Nanobody designs against a Providencia beta-1,6-N-acetylglucosaminyltransferase

A phenylalanine on a helix is the landmark of this site on beta-1,6-N-acetylglucosaminyltransferase from Providencia, with strands and a short loop nearby. All structures here are modeled, so every effect on binding is a prediction, not a measurement.

Target sequence, possibly a single domain: MNYVYAIICHKITNPLIFTVNHLLKSNKSIVLLHIDKKTPKIEREKIYSHLGKHSNLYYIEEQESIDVKWGNFSQIEVMLLLMKKALDFEFQYFSLISGDDIPILSRAC

Starting nanobody: QVQLVESGGGLVQAGGSLRLSCAASGFTESPDLMYWYRQAPGKEREWVAAIGDDGSDIEYADSVKGRFTISRDNAKNTVYLQMNSLKPEDTAVYYCYVIHGGSYWGQGTQVTVSA

Predicted structure:
């Protein structure tokens, strides 16, 4: 059973590093990482440096990245982009995760 | 019908201890990743600690290292936060957060540390 974890973030944080590194330990996990369009190039490079290259880690290209604004259609846009990218893989589960600012996504179940 | 229920919060004097629990239900398997976050009044929610599915991967925020201990009991699908040497700056609502096929938040438990 293959899992695709789509992670959105805007800066390098310890929980982002912890989460990505843990998920990558499983050969059944694929991580798609979306770095927000508004993230400065210096911070984007820190994210690349800390997370590195892995066969099951895929970065969304900067030119495809979305400027995500909460309460805005861009939240739907980033989900659709990541679901479209996930179709390049065989998977049974898809999860959208915020790597650093998860409380904004917290809604009643 | 996933539910995360935090407990163990309260009022304690500086230097004291509290143990938080978060019981996870509605999962068919033990959760992959379990976390504690906290949010002080007027501040953004911040990460406190994280623990992996078998308990071997553990990380803490620098501000709590040496004072807080995260642990989990997979038979009960429960994550714990043992908080020792508490300081007034630890005052916050503490939230349980779980990643397992999705992401889930608890409702929070208030911790208040008086000087």
């Amino acid at each position: 059973m293959n899992y695709v974890y789509a992670i959105i973030c805007h800066k390098i944080t310890n929980p982002l590093i912890f989460t990505v590194n843990h998920l990558l330990k499983s050969n059944k996990s694929i991580v798609l990482l979306h770095i927000d369009k508004k993230t400065p190039k210096i911070e984007r490079e820190k994210i690349y440096s800390h997370l590195g290259k892995h066969s099951n880690l895929y970065y969304i290209e900067e030119q495809e990245s979305i400027d995500v604004k909460w309460g805005n259609f861009s939240q739907i846009e980033v989900m659709l982009l990541l679901m479209k990218k996930a179709l390049d893989f065989e998977f049974q589960y898809f999860s959208l995760i915020s790597g650093d600012d998860i409380p904004i996504l917290s809604r009643a179940c | 019908q996933v539910q995360l229920v935090e407990s163990g919060g309260g009022l304690v004097q500086a230097g004291g201890s509290l143990r938080l629990s978060c019981a996870a239900s509605g999962f068919t398997e033990s959760p992959d990743l379990m976390y504690w976050y906290r949010q002080a009044p007027g501040k953004e929610r911040e990460w406190v600690a994280a623990i992996g599915d078998d308990g071997s991967d553990i990380e803490y925020a620098d501000s709590v290292k040496g004072r807080f201990t995260i642990s989990r009991d997979n038979a009960k699908n429960t994550v714990y936060l043992q908080m020792n040497s508490l300081k007034p700056e630890d005052t916050a609502v503490y939230y349980c957060y779980v990643i397992h096929g999705g992401s889930y938040w608890g409702q929070g438990t208030q911790v208040t540390v008086s000087a």

Numbering is sequential along each chain, not by an antibody scheme. The target's helix presents that phenylalanine, F18, along with T19, H22 and K25, while S95 to G99 run from a strand into the loop. Mutations are always in the binder, and the residues they contact belong to the target. Each design is compared with the working design, the best so far.

The first design is D57->S/E59->D in CDR2. Both original residues lie against F18, and D57 also hydrogen-bonds to H22 and forms a salt bridge with K25. The pair is predicted to be tolerated, without gain, so the start remains the working design. Both replacements still reach F18, and serine hydrogen-bonds to K25, which may compensate for the lost charge pairing.

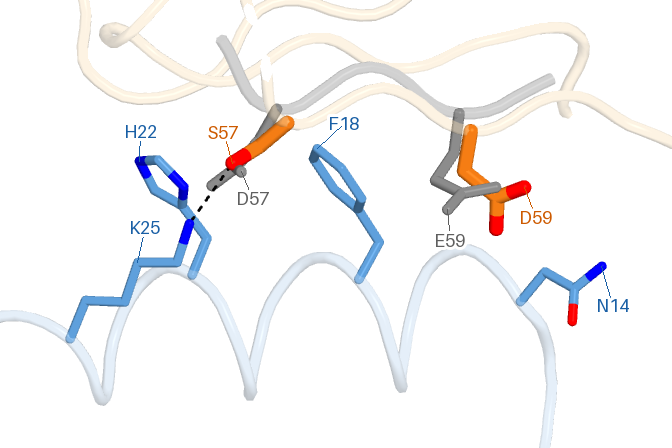
D57->S/E59->D beside target N14, F18, H22 and K25, with old side chains gray, new ones orange and target residues blue. These views use one predicted model apiece and draw its polar contacts as dashes; only those that persist from model to model count as bonds in the text.

L33->V/G102->D changes a CDR1 leucine nestled against F18, T19, H22 and L23, and a CDR3 glycine that grazes S95. Predicted binding is weaker, and the pair is dropped. Valine keeps F18 and H22 but not T19 or L23, while aspartate adds nothing. Reduced coverage of the helix is a plausible cause.

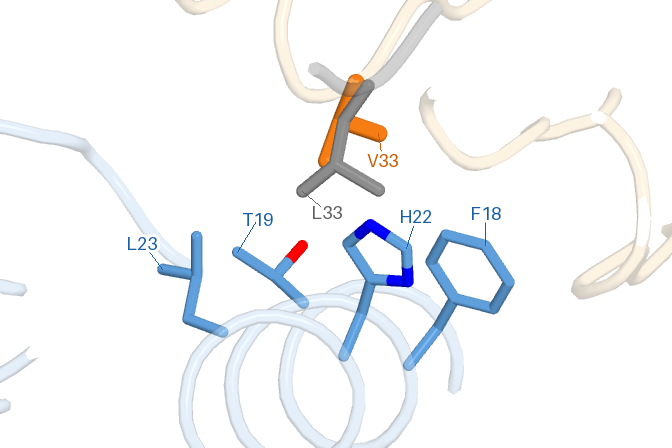
L33->V beside target F18, T19, H22 and L23.

L33->N/I99->F replaces the same leucine and the CDR3 isoleucine resting on the target's I97. This design scores far below the working design. No reliable pose emerges, so any explanation is tentative: asparagine brings a polar group to a largely nonpolar contact, and phenylalanine may be too bulky for the isoleucine's place.

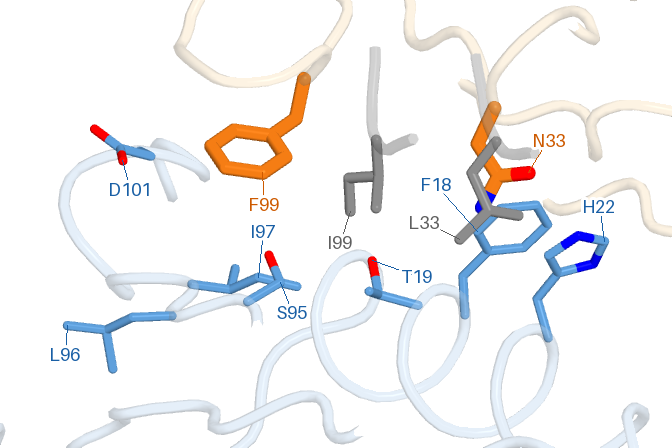
L33->N/I99->F with target F18, T19, H22, S95, L96, I97 and D101.

In G52->R/Y97->F, the CDR2 glycine only brushes F18 and H22, and the CDR3 tyrosine lightly touches the target's I97 and S98. Predicted affinity decreases. Arginine lies against F18, H22 and K25 and hydrogen-bonds to H22, but repulsion from the positive K25 may outweigh those gains. Phenylalanine makes no lasting contact.

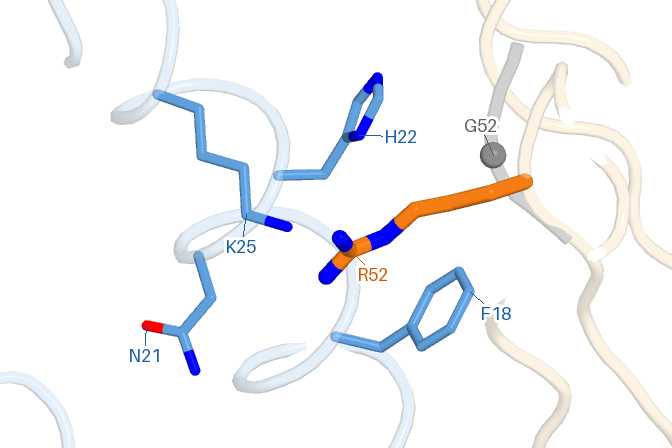
G52->R among target F18, N21, H22 and K25.

Y97->F/G101->S repeats the tyrosine mutation and alters a CDR3 glycine whose backbone hydrogen-bonds to S95. Predicted binding is about unchanged, and the start stays in place. Serine keeps the backbone bond and leans on the target's Y93, while phenylalanine grazes I97. This points toward arginine as the previous design's problem, though serine could be masking a cost.

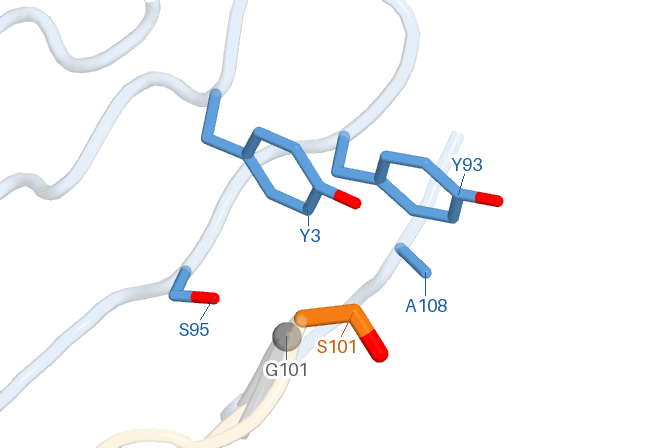
G101->S near target Y3, Y93, S95 and A108.

G52->A/G101->H revisits both glycines, one skimming F18 and H22, the other bonded to S95. The pair is predicted to be advantageous and becomes the working design. Histidine retains the backbone bond, and its ring both rests on the target's Y3 and hydrogen-bonds to it. Alanine remains marginal, and the binder's D57 loses its bond to H22. The Y3 contact is the likelier source of the gain, but neither mutation is tested alone.

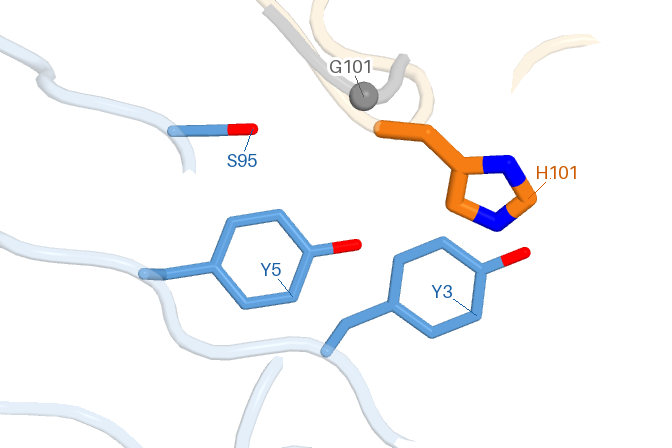
G101->H with target Y3, Y5 and S95.

S30->P/S103->D changes a CDR1 serine with no stable target contact and a CDR3 serine that just reaches L96. Predicted affinity increases, and both mutations are carried forward. The pose shifts: aspartate lies against the target's I97 and hydrogen-bonds to the backbone of S98 and G99, while the binder's Y97 and W105 settle onto G99. A carboxylate suits a loop's backbone amides, which may explain the result. Proline makes no steady contact but could help by stiffening CDR1.

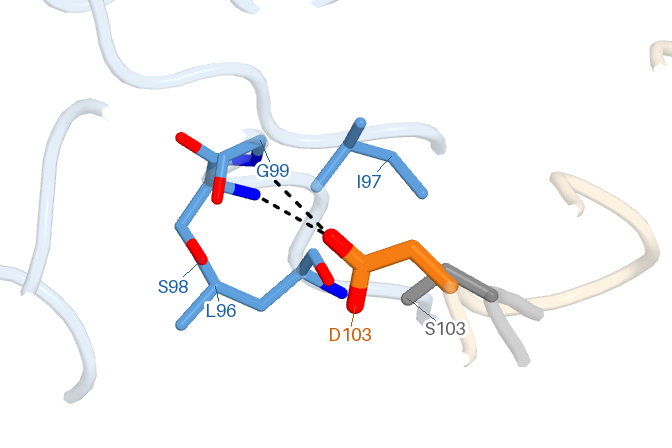
S103->D beside target L96, I97, S98 and G99.

A50->T/Y97->S alters the CDR2 alanine against F18 and the tyrosine that now rests on G99 and bonds to its backbone. The design is predicted to be severely damaging. Threonine still meets F18, but serine loses the target and the pose moves. The binder's Y35 leaves F18, H101 loses its S95 bond, and D103 no longer lies against I97. Crowding at F18 and removal of the aromatic ring could both contribute.

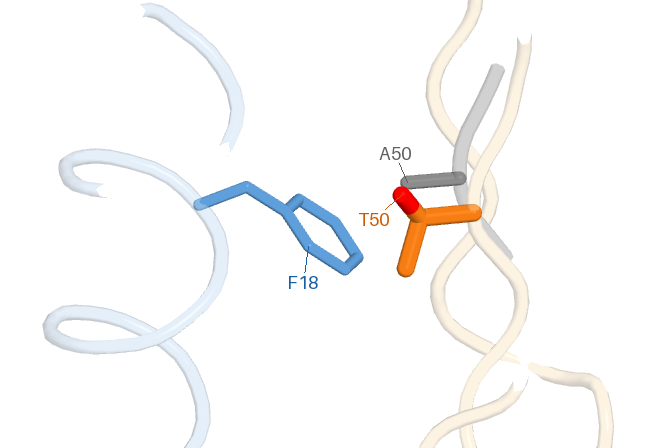
A50->T against target F18.

Y35->S/I51->W replaces a CDR1 tyrosine that contacts F18 and hydrogen-bonds to T19, plus a CDR2 isoleucine that grazes F18. Predicted binding is much weaker. Serine makes no stable contact and tryptophan stays peripheral. The binder's D32 and D53 gain contacts on the helix, but L33 loses T19 and CDR3 loosens at S95 and G99. The tyrosine may help position the whole interface.

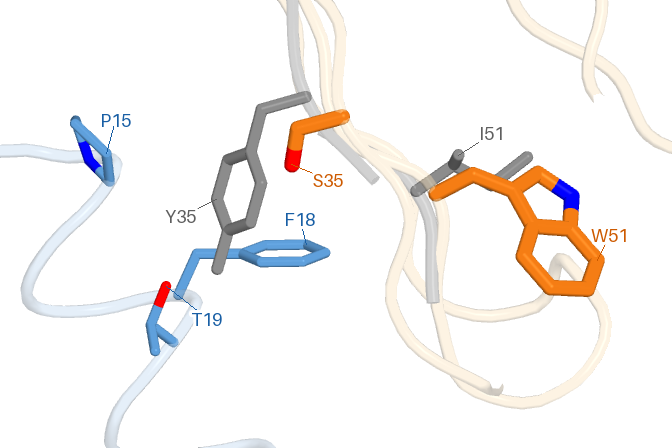
Y35->S/I51->W with target P15, F18 and T19.

A52->G/H100->G reverts the alanine that brushes F18 and H22 and removes a CDR3 histidine with no steady contact. It scores level with the working design, which is retained. Glycine 52 stays marginal. Glycine 100 forms a backbone bond to S95, while the binder's H101 loses both that bond and its packing on Y3, and Y35 leaves F18. New contacts from D32 to the target's Y5 and from L33 to L23 may balance those losses.

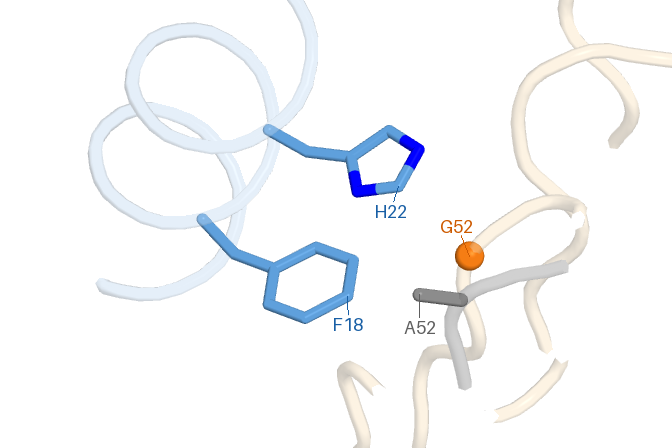
A52->G near target F18 and H22.

D53->R/I99->H changes a CDR2 aspartate at the edge of H22 and the isoleucine on the target's I97. Predicted affinity decreases sharply. Arginine finds no lasting partner. Histidine keeps I97 and bonds to the L96 backbone, but the pose shifts, and the binder's Y97 and H101 lose contacts with G99, Y3 and S95. As with phenylalanine, a ring at position 99 may fit less well than isoleucine.

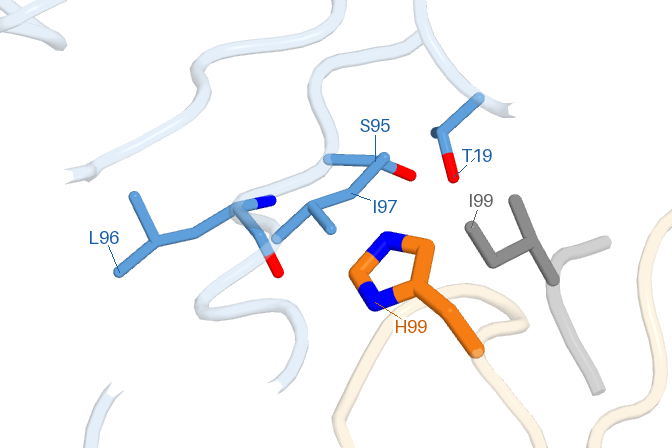
I99->H with target T19, S95, L96 and I97.

L33->A/A50->G trims the leucine covering F18, T19 and H22 and the alanine touching F18. The design scores far below the working design, with no dependable pose. Both mutations remove nonpolar surface around F18, a reasonable explanation that the uncertain structure cannot confirm.

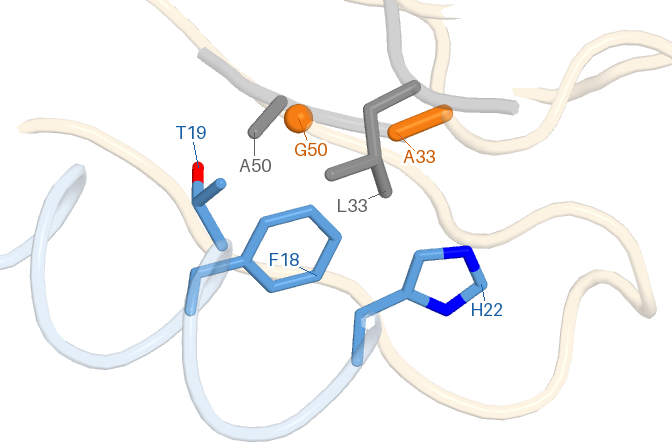
L33->A/A50->G with target F18, T19 and H22.

Y35->S/S56->Y again replaces the tyrosine at F18 and T19, this time with a CDR2 serine that has no steady contact. The pair is predicted to be strongly damaging. Neither new residue engages the target, and CDR3 loses contacts with S95, S98 and G99. A similar loss with a different partner mutation strengthens the inference that Y35 matters.

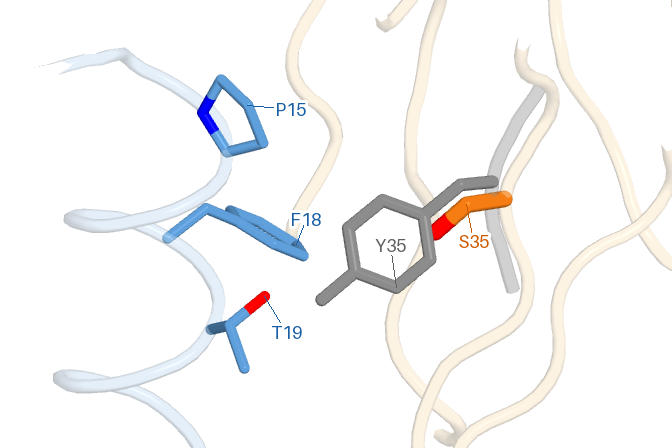
Y35->S near target P15, F18 and T19.

D32->T/A50->N changes a CDR1 aspartate that skims Y5 and H22, and the alanine against F18. Predicted binding is weaker. Threonine has no stable contact, while asparagine still meets F18. The binder's Y37 and A52 gain contacts, but E59 leaves F18 and G102 loses a backbone bond to S95. Like threonine at position 50, asparagine may be too large or polar beside the ring.

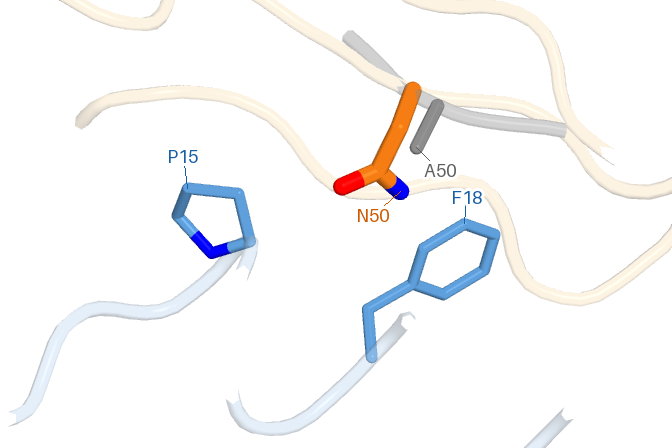
A50->N beside target P15 and F18.

D32->F/D53->G removes two aspartates, both lightly touching H22 and the first also Y5. Predicted affinity decreases. Phenylalanine only grazes Y5, and glycine has no steady contact. Elsewhere the binder's D57 regains its H22 bond, but D103 loses its loop hydrogen bonds and W105 leaves G99. The local contacts do not explain these distant changes.

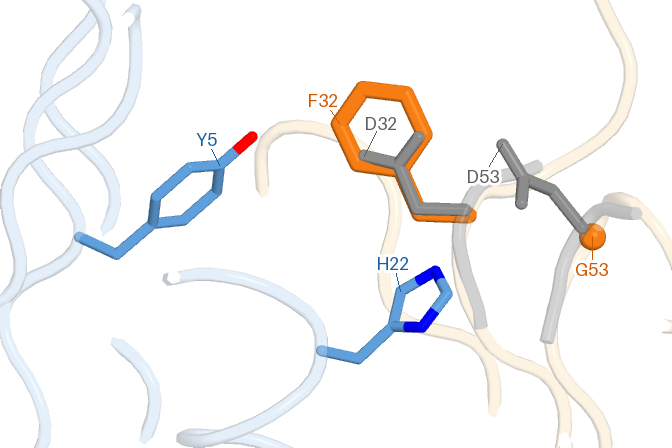
D32->F/D53->G with target Y5 and H22.

I51->F/D57->W replaces the isoleucine grazing F18 and the aspartate that touches F18 and pairs with K25. The design scores far below the working design. Phenylalanine makes no lasting contact. Tryptophan lies against F18 and H22 and bonds to H22, but the binder's L33, Y35 and A50 all lose F18, even as W47 gains it. Since serine at 57 is tolerated, bulk seems a likelier cause than the missing salt bridge.

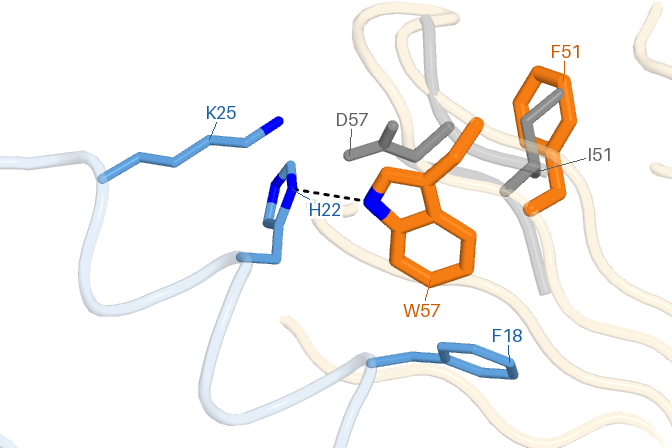
I51->F/D57->W with target F18, H22 and K25.

The best design overall is the seventh, carrying S30->P/G52->A/G101->H/S103->D. Its predicted binding is much stronger than that of the start, and its modeled interface is moderately confident.

Final nanobody: QVQLVESGGGLVQAGGSLRLSCAASGFTEPPDLMYWYRQAPGKEREWVAAIADDGSDIEYADSVKGRFTISRDNAKNTVYLQMNSLKPEDTAVYYCYVIHHGDYWGQGTQVTVSA

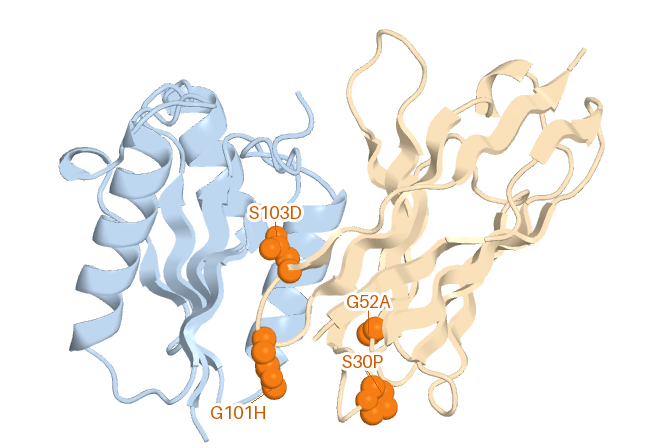
The final complex, with the target pale blue, the binder pale orange and side chains that differ from the start as orange spheres.

The predictions favor a close fit around the target's F18, built from leucine at binder position 33, a tyrosine at 35 that also bonds to T19, and a small alanine at 50. The binder's D57 and E59 complete that rim, though serine and aspartate are tolerated there together, and framework W47 covers the target's N14 and P15. In CDR3, they favor isoleucine at 99 against the target's I97, backbone hydrogen bonds to S95, histidine at 101 toward Y3, and aspartate at 103 bonding to the S98 and G99 backbone, with the binder's Y97 and W105 against G99. They argue against shrinking binder residues 33, 35 or 97, putting rings at 51 or 99, adding bulk at 50 or 57, and placing positive charge near the target's K25. Because all mutations come in pairs, these single-position preferences remain inferences.